The surface this binder covers is one edge of a small nucleotide-sugar-enzyme fold: exposed strands with greasy side chains, a short helical stretch beside them, and loops that carry both acidic and basic residues. The target is a glycosyltransferase family 2 protein from Actinoplanes, possibly a single domain of it, and the binder is a 92-residue minibinder. Every structure and every verdict below is computed; nobody has measured binding here.

Target sequence: MLISVVVPVYNEEHFLRACLDAILRQHEPVHEIVVVDNGSDDATPRILDEYAGRVTILHEPRRGVQHARNRGLDAATGDVLGRIDADTR

Starting binder sequence: RIYIHVWQYEDRIVVDIFSSEEEAEAFEEDDDAPEAVAFRMTLEQLFEIFRHVREGRIRSYEEFVEELRARAEAGEIEKYAESIPYRRWRRR

Predicted structure:
């Protein structure tokens, strides 16, 4: 079975790099990392651009973590979804 | 320690990961949800279980939950809830 990690994010410019770097540092290969920007208006989108090619970046303009989580669920292709907020750790 | 809620959505296993029990308990309830099973562990322990999934040693939601329960009975991780009402991801 394949594992996808879904990271909804909204205005997390202070924690986002640490979160993504920690996921990317894992020795166990996840199938994909899907980051869903829930309409951020801080530096979050520019930080996400630094990870282009290593994560899948999606945008969900409807405000609400459930909308971002659903967008990630629809896009993720893994059989197991690990969902983690960008401010964890 | 992390706190996880494990549940099934269609053909997929969903693991919601929280950094505190308060965060896990405050999770928003927007839709009817299937029941979830809740555990406390380290991130390293979760990724070890993910390795078993990748290696084909765990092949279903039932096997995933049975592995978690077995580790809890052995004292490696802690089960702290069973059959939590859980909101669905989708409201529409």
């Amino acid at each position: 079975m394949l594992i996808s990690v879904v990271v909804p994010v909204y205005n997390e410019e202070h924690f986002l790099r640490a979160c993504l770097d920690a996921i990317l540092r894992q020795h166990e290969p996840v199938h994909e990392i899907v980051v869903v920007d829930n309409g951020s208006d801080d530096a979050t989108p520019r930080i996400l651009d630094e990870y282009a090619g290593r994560v899948t970046i999606l945008h969900e303009p409807r405000r609400g973590v459930q909308h971002a989580r659903n967008r990630g669920l629809d896009a993720a292709t893994g059989d197991v979804l690990g969902r983690i907020d960008a401010d964890t750790r | 320690r992390i706190y996880i809620h494990v549940w099934q959505y269609e053909d997929r296993i969903v693991v919601d990961i929280f950094s505190s029990e308060e965060e896990a308990e405050a999770f928003e309830e927007d839709d009817d949800a299937p029941e979830a099973v809740a555990f406390r562990m380290t991130l390293e322990q979760l990724f070890e279980i993910f390795r078993h999934v990748r290696e084909g040693r765990i092949r279903s939601y039932e096997e995933f939950v049975e592995e978690l329960r077995a580790r809890a009975e052995a004292g490696e991780i802690e089960k702290y809830a069973e059959s939590i009402p859980y909101r669905r991801w989708r409201r529409r």

In the starting design, the binder's strand 2 runs alongside the target strand holding V80 to I84, and the backbones of binder I13, V15 and I17 pair with it. Binder helix 2 places F47, F50 and V53 over target Q26, I3 and M1. Binder R12 reaches the backbone of target L73 and A76, and binder D16 forms a salt bridge with target R83. Binder E23 is less comfortable, lying near target D85 and D87, which are also negative. The starting design is the first working design.

What happens to the starting design with S19->M in a loop, F50->W and R54->N on helix 2, and I58->F in a loop?

Result: This mutant is predicted to bind more weakly, so the starting design is kept. W50 still covers target I3 and adds V5 and G82, while N54 gains a side-chain hydrogen bond to the backbone of P29. M19 stays against T88 as S19 did, and F58 only grazes M1, like I58. The added contacts don't explain the loss; perhaps tryptophan is too large for the place phenylalanine fills.

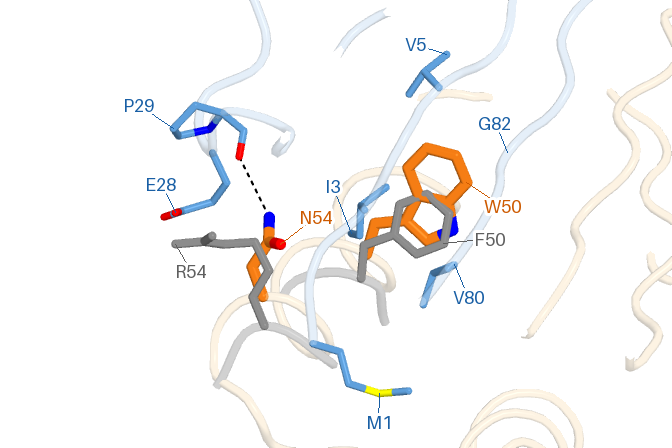
Binder substitutions F50->W and R54->N near target I3, V5, P29 and G82, with the old side chains gray, the new ones orange and the target's residues blue. Throughout, dashed lines are the polar contacts of just the one model drawn; only those that persist from model to model count as bonds in the text.

What if the starting design takes V14->Y and I17->V on strand 2, D30->E in a loop and H52->L on helix 2?

Result: The combination is predicted to be helpful, and all four substitutions carry forward into the working design. Y14 now rests on target L81 instead of R83. V17 keeps its backbone pairing with R83 and touches R83 and I84, but gives up G82. Neither residue 30 nor residue 52 meets the target before or after. Elsewhere F50 gains P29, while R12 loses its hydrogen bond to the backbone of L73. With gains and losses mixed, the contacts don't show which substitution matters.

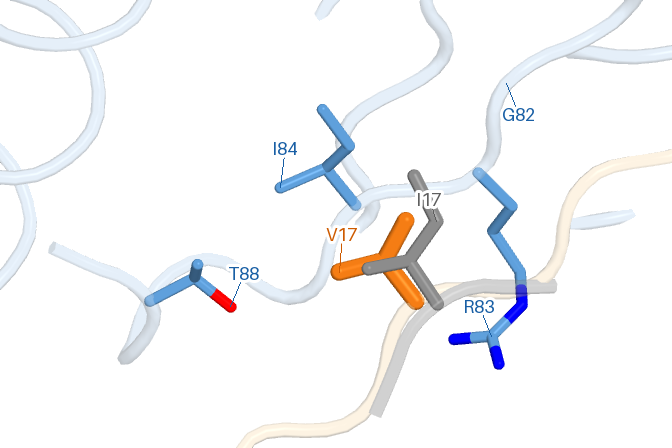
Binder substitution I17->V beside target G82, R83, I84 and T88.

Does the working design accept R12->A, Y14->V and V17->I on strand 2, together with A36->G on strand 3?

Result: This mutant is predicted to be strongly damaging, and the working design stands. R12 had bonded through its side chain to the backbone of target A76 and G78 and lain along D79 and L81; A12 keeps only L81. V14 touches R83 as well as L81, I17 keeps its backbone pairing and I84, and residue 36 is away from the target throughout. A likely contributor is that alanine has neither the charge nor the hydrogen-bonding group of arginine.

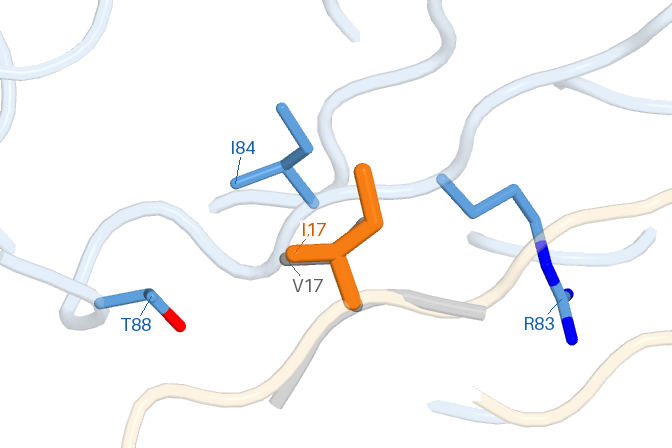
Binder substitution V17->I beside target R83, I84 and T88.

How does the working design respond to V17->I on strand 2, E23->K on helix 1, and E44->H with F47->M on helix 2?

Result: The predicted effect is negative, so none of the four is kept. K23 turns a repulsive neighborhood into a salt bridge with target D87, H44 makes a backbone hydrogen bond to Q26, and I17 holds the same contacts as V17. F47, however, had covered I23, Q26, V30 and I84, and M47 keeps only Q26 and V30 while adding P29. The loss of an aromatic ring there may outweigh the new polar contacts, though the four changes can't be separated.

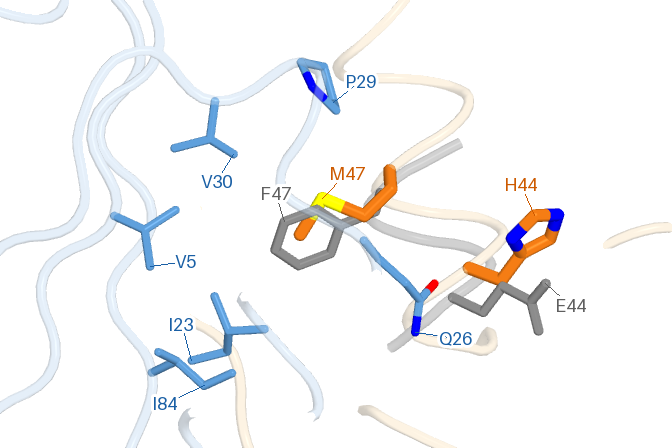
Binder substitutions F47->M and E44->H near target I23, Q26, P29, V30 and I84.

Can the working design carry V17->A on strand 2, E44->L and F50->I on helix 2, and R91->L in the terminal loop?

Result: Together these substitutions are predicted to be strongly harmful, and the working design is unchanged. A17 retains the backbone pairing with target R83 but its side chain no longer reaches R83 or I84. L44 leaves Q26, I50 loses P29 and only brushes I3, and L91 gives up a slight touch on N70. The smaller side chains at 17 and 50 probably leave greasy target surface less well covered.

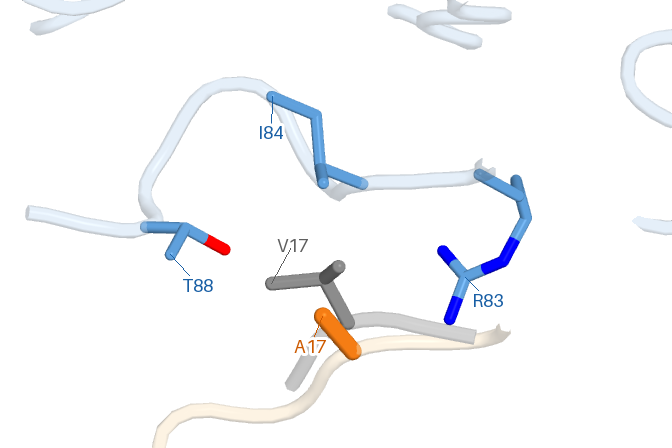
Binder substitution V17->A beside target R83, I84 and T88.

What becomes of the working design with V17->I and F18->L on strand 2 and F47->P on helix 2?

Result: This mutant is predicted to bind far more weakly and is set aside. P47 merely grazes target Q26, where F47 had also covered I23, V30 and I84. I17 keeps the backbone pairing and I84, and L18 loses a light touch on R83 and D85. Nearby, L43 comes off A22 and F50 off P29. Proline is smaller than phenylalanine and tends to disrupt helices, which may account for much of this.

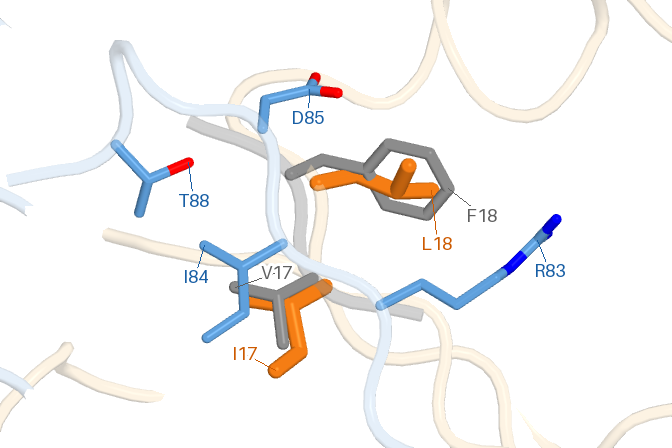
Binder substitutions V17->I and F18->L near target R83, I84, D85 and T88.

Is there room in the working design for F18->L on strand 2, F64->W on helix 3 and R90->Y in the terminal loop?

Result: The mutant is predicted to be damaging, and the working design remains as it was. The direct changes are small: L18 still grazes target R83 but not D85, W64 grazes V80 just as F64 did, and Y90 picks up light touches on Q66, N70 and L73. Away from these sites, R12 loses D79 and I13 loses M1. Those contacts don't give a clear cause.

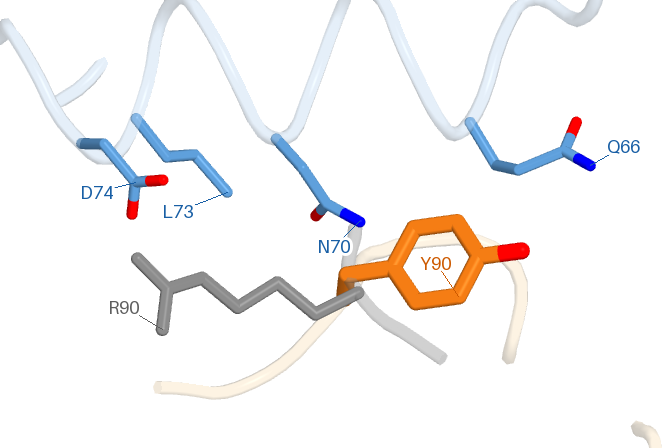
Binder substitution R90->Y near target Q66, N70, L73 and D74.

Would the working design gain or lose from R12->Y on strand 2, F47->M on helix 2 and R59->Y in a loop?

Result: It is predicted to lose, with weaker binding, so the three substitutions are dropped. Y12 still lies against target D79 and L81, but the side-chain hydrogen bonds from R12 to the backbone of A76 and G78 are gone. M47 holds Q26 and adds P29 while giving up I23, V30 and I84. Residue 59 only brushes M1 either way. Tyrosine lacks arginine's positive charge, a plausible part of the cost beside D79.

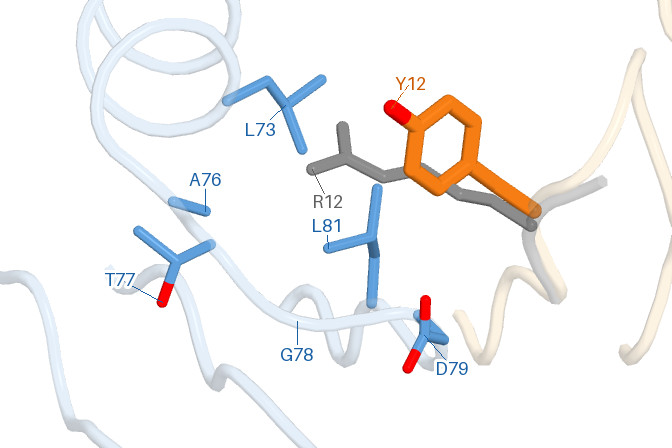
Binder substitution R12->Y near target L73, A76, G78, D79 and L81.

What does the working design do with V17->N and F18->I on strand 2 and F50->L on helix 2?

Result: The predicted effect is strongly negative, and the working design is retained. N17 gains hydrogen bonds, one to target T88 and a further backbone one to R83, but it leaves I84. I18 keeps a light touch on R83 and loses D85, while L50 holds I3 and loses P29. A polar amide is probably a poor replacement for valine beside greasy I84, even with the new hydrogen bonds.

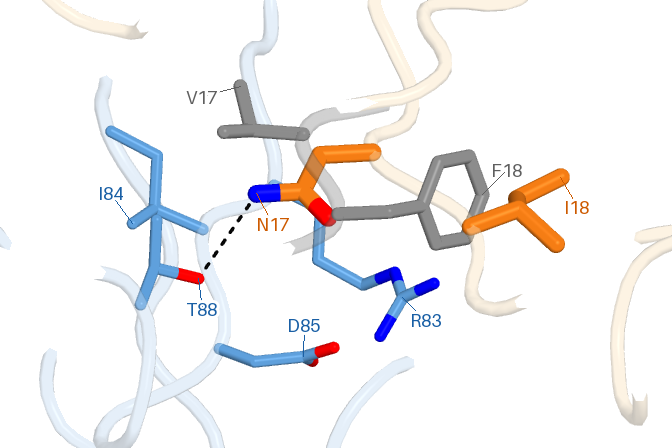
Binder substitutions V17->N and F18->I near target R83, I84, D85 and T88.

How does the working design fare with R12->E, I13->T and V15->F on strand 2, plus R59->I in a loop?

Result: This mutant is predicted to be harmful and goes no further. F15 spreads over target I3, V80, L81 and G82 and keeps its backbone pairing, which looks like a gain. Yet E12 loses the bonds to A76 and G78 and only grazes L81, and T13 gives up M1 and its backbone pairing with D79. I59, like R59, just brushes M1. Reversing the charge at 12, near negative D79, is one likely cost.

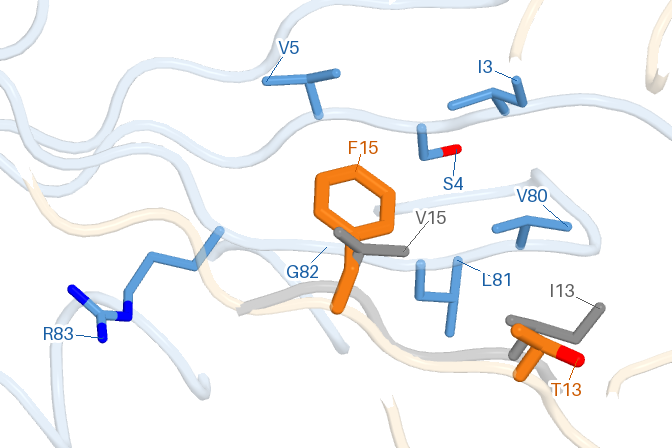
Binder substitutions V15->F and I13->T near target I3, V5, V80, L81, G82 and R83.

Does anything change in the working design with D11->G in a loop, Y14->F on strand 2, and S19->A and A33->L in loops?

Result: Hardly anything; the set is predicted to be tolerated, but with no gain the working design stays. F14 keeps target L81 and adds L73. G11 grazes D79 as D11 did, A19 rests against D87, and residue 33 is away from the target. Phenylalanine keeps tyrosine's aromatic ring, which fits the small effect at 14.

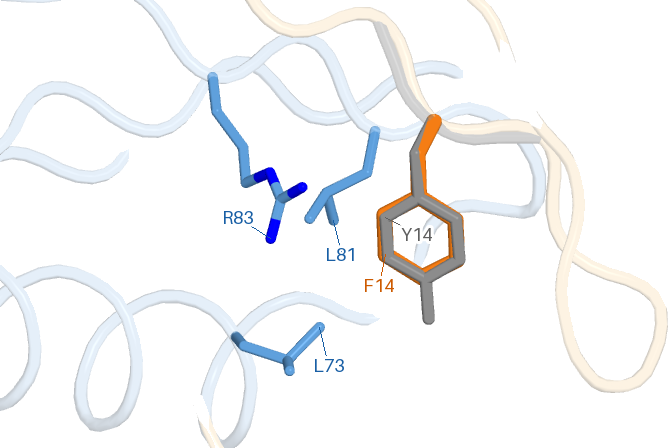
Binder substitution Y14->F near target L73, L81 and R83.

What follows in the working design from V15->A on strand 2, F47->N and R54->K on helix 2, and R90->Y in the terminal loop?

Result: Much weaker binding is predicted, and the working design is kept. K54 does well on contacts, holding target P29, adding I3 and bonding through its side chain to the backbone of E28. A15 keeps its backbone pairing with L81 and R83, and Y90 finds no partner. N47, though, only grazes Q26 and abandons I23, V30 and I84. A small polar side chain probably suits that greasy patch badly.

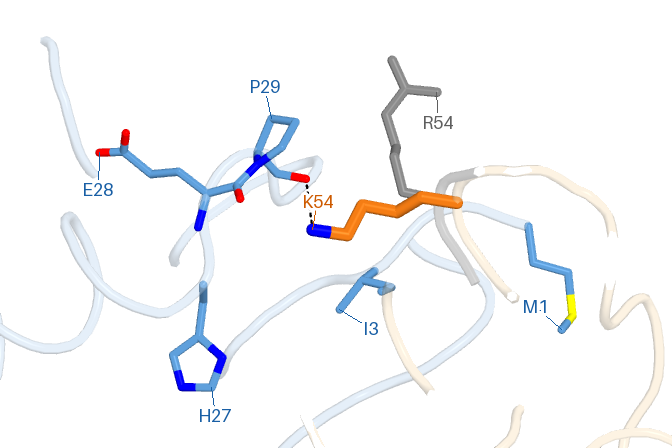
Binder substitution R54->K near target M1, I3, E28 and P29.

Can the working design take larger aromatics, V17->Y and F18->W on strand 2, along with E44->K on helix 2?

Result: The trio is predicted to be strongly damaging, so the working design doesn't change. Y17 keeps target I84, adds T88 and makes an extra backbone hydrogen bond to R83, and W18 settles against R83. Only K44 plainly loses, letting go of Q26. The contacts don't explain so large a drop; the extra bulk at 17 and 18 may strain the fit.

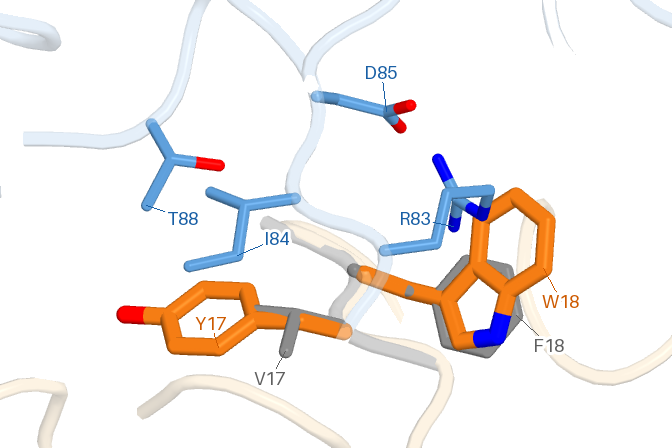
Binder substitutions V17->Y and F18->W near target R83, I84, D85 and T88.

What do W7->Y on strand 1, Y14->I on strand 2 and E23->A on helix 1 do to the working design?

Result: They are predicted to be advantageous, and all three carry forward into a new working design. W7 had no target partner, whereas Y7 hydrogen-bonds to target R83. I14 stays on L81. A23 touches nothing, but E23 had sat near D85 and D87, so removing its negative charge plausibly eases repulsion. Elsewhere R12 regains its hydrogen bond to the backbone of L73, and D16 adds a salt bridge with R69. How much each substitution contributes is unknown.

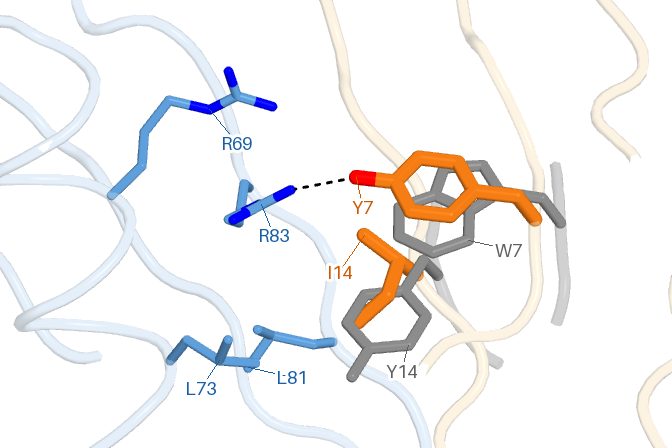
Binder substitutions Y14->I and W7->Y near target R69, L73, L81 and R83.

How does this newer working design handle F27->M in a loop, E44->F and F50->M on helix 2, and R59->H in a loop?

Result: Poorly: the mutant is predicted to be strongly harmful, and the working design holds. M27 only grazes target R69, which F27 had covered. M50 keeps I3 and gains V80 but loses P29, F44 drops a faint touch on Q26, and H59 still brushes M1. S19 also loses its hydrogen bond to D87. An aromatic face suits a positive charge such as R69's, so losing F27 may matter.

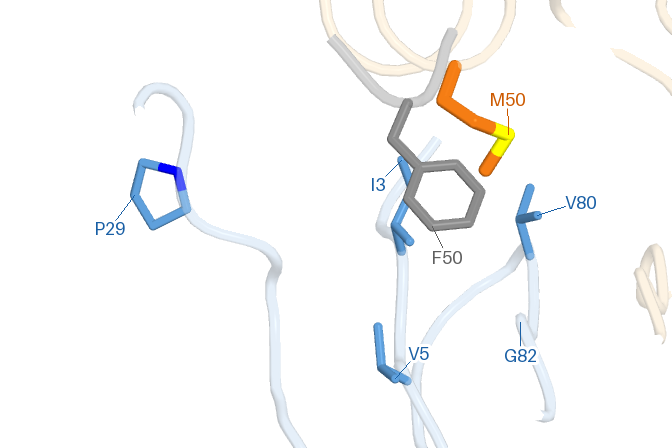
Binder substitution F50->M near target I3, V5, P29, V80 and G82.

What if the working design receives R12->A and V17->I on strand 2, F47->L on helix 2 and R59->E in a loop?

Result: Far weaker binding is predicted, and the working design is not replaced. Here the modelled binder sits differently on the target. I17 pairs through its backbone with target V6 rather than R83 and D85, and rests on V5. A12 only grazes L2, having lost the bonds to L73 and A76, and L47 keeps Q26, gains A22 and loses V30 and I84. Because the whole placement shifts, single contacts can't explain the result; losing arginine's charge at 12 may contribute.

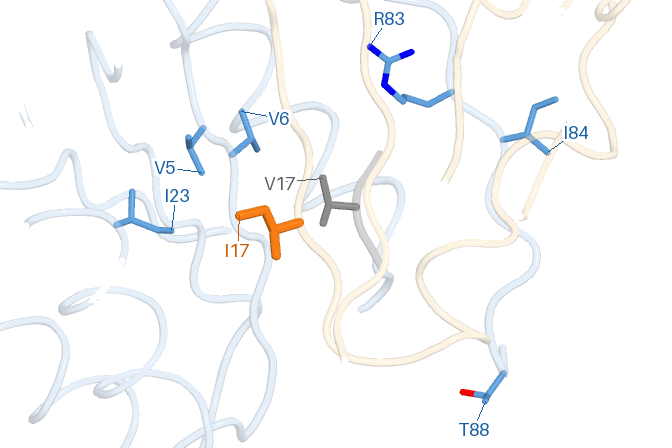
Binder substitution V17->I near target V5, V6, R83, I84 and T88.

The best design overall is therefore the one formed by W7->Y, Y14->I and E23->A on top of the earlier V14->Y, I17->V, D30->E and H52->L. It is predicted to bind far more tightly than the starting design.

Final binder sequence: RIYIHVYQYEDRIIVDVFSSEEAAEAFEEEDDAPEAVAFRMTLEQLFEIFRLVREGRIRSYEEFVEELRARAEAGEIEKYAESIPYRRWRRR

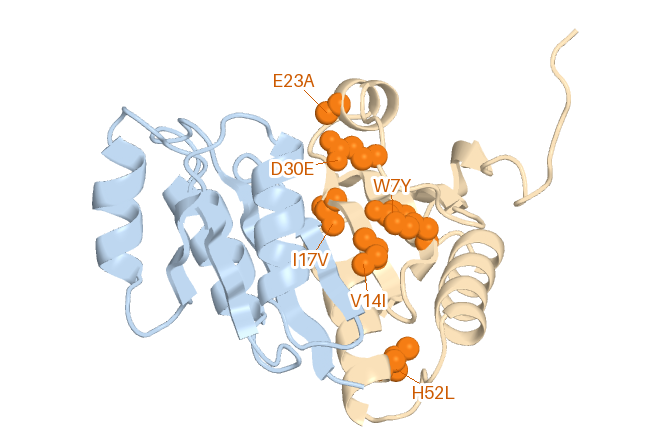
The whole final complex, with the target pale blue, the binder pale orange and the side chains that differ from the start shown as orange spheres.

What does this target want from a binder? The predictions favor a strand that pairs with target D79 to D85 through the backbones of I13, V15 and V17. Position 17 seems to want valine: isoleucine, alanine, asparagine and tyrosine all appear only in weaker mutants, though always with other changes. Position 14 is more forgiving, with isoleucine in the best design and phenylalanine tolerated in place of tyrosine.

On helix 2, the predictions favor phenylalanine at 47, over Q26, V30 and I84, and at 50, over I3 and P29. Every replacement tried at either site belongs to a weaker mutant, whether smaller, polar or, at 50, larger. No substitution there was tested alone, so this is a strong pattern rather than proof.

Charge should be matched to its surroundings. Arginine at 12 serves the backbone of L73 and A76 and lies beside D79; alanine, tyrosine and glutamate there all accompany losses. D16 suits R69 and R83, R54 suits E28, and the aromatic F27 suits R69. Near D85 and D87, negative charge is best avoided, yet lysine at 23 comes in a weaker mutant despite its salt bridge, so neutral alanine is the safer choice. Above all, a new contact is no guarantee: several weaker mutants gain hydrogen bonds or greasy contacts while disturbing the core that holds the binder in place.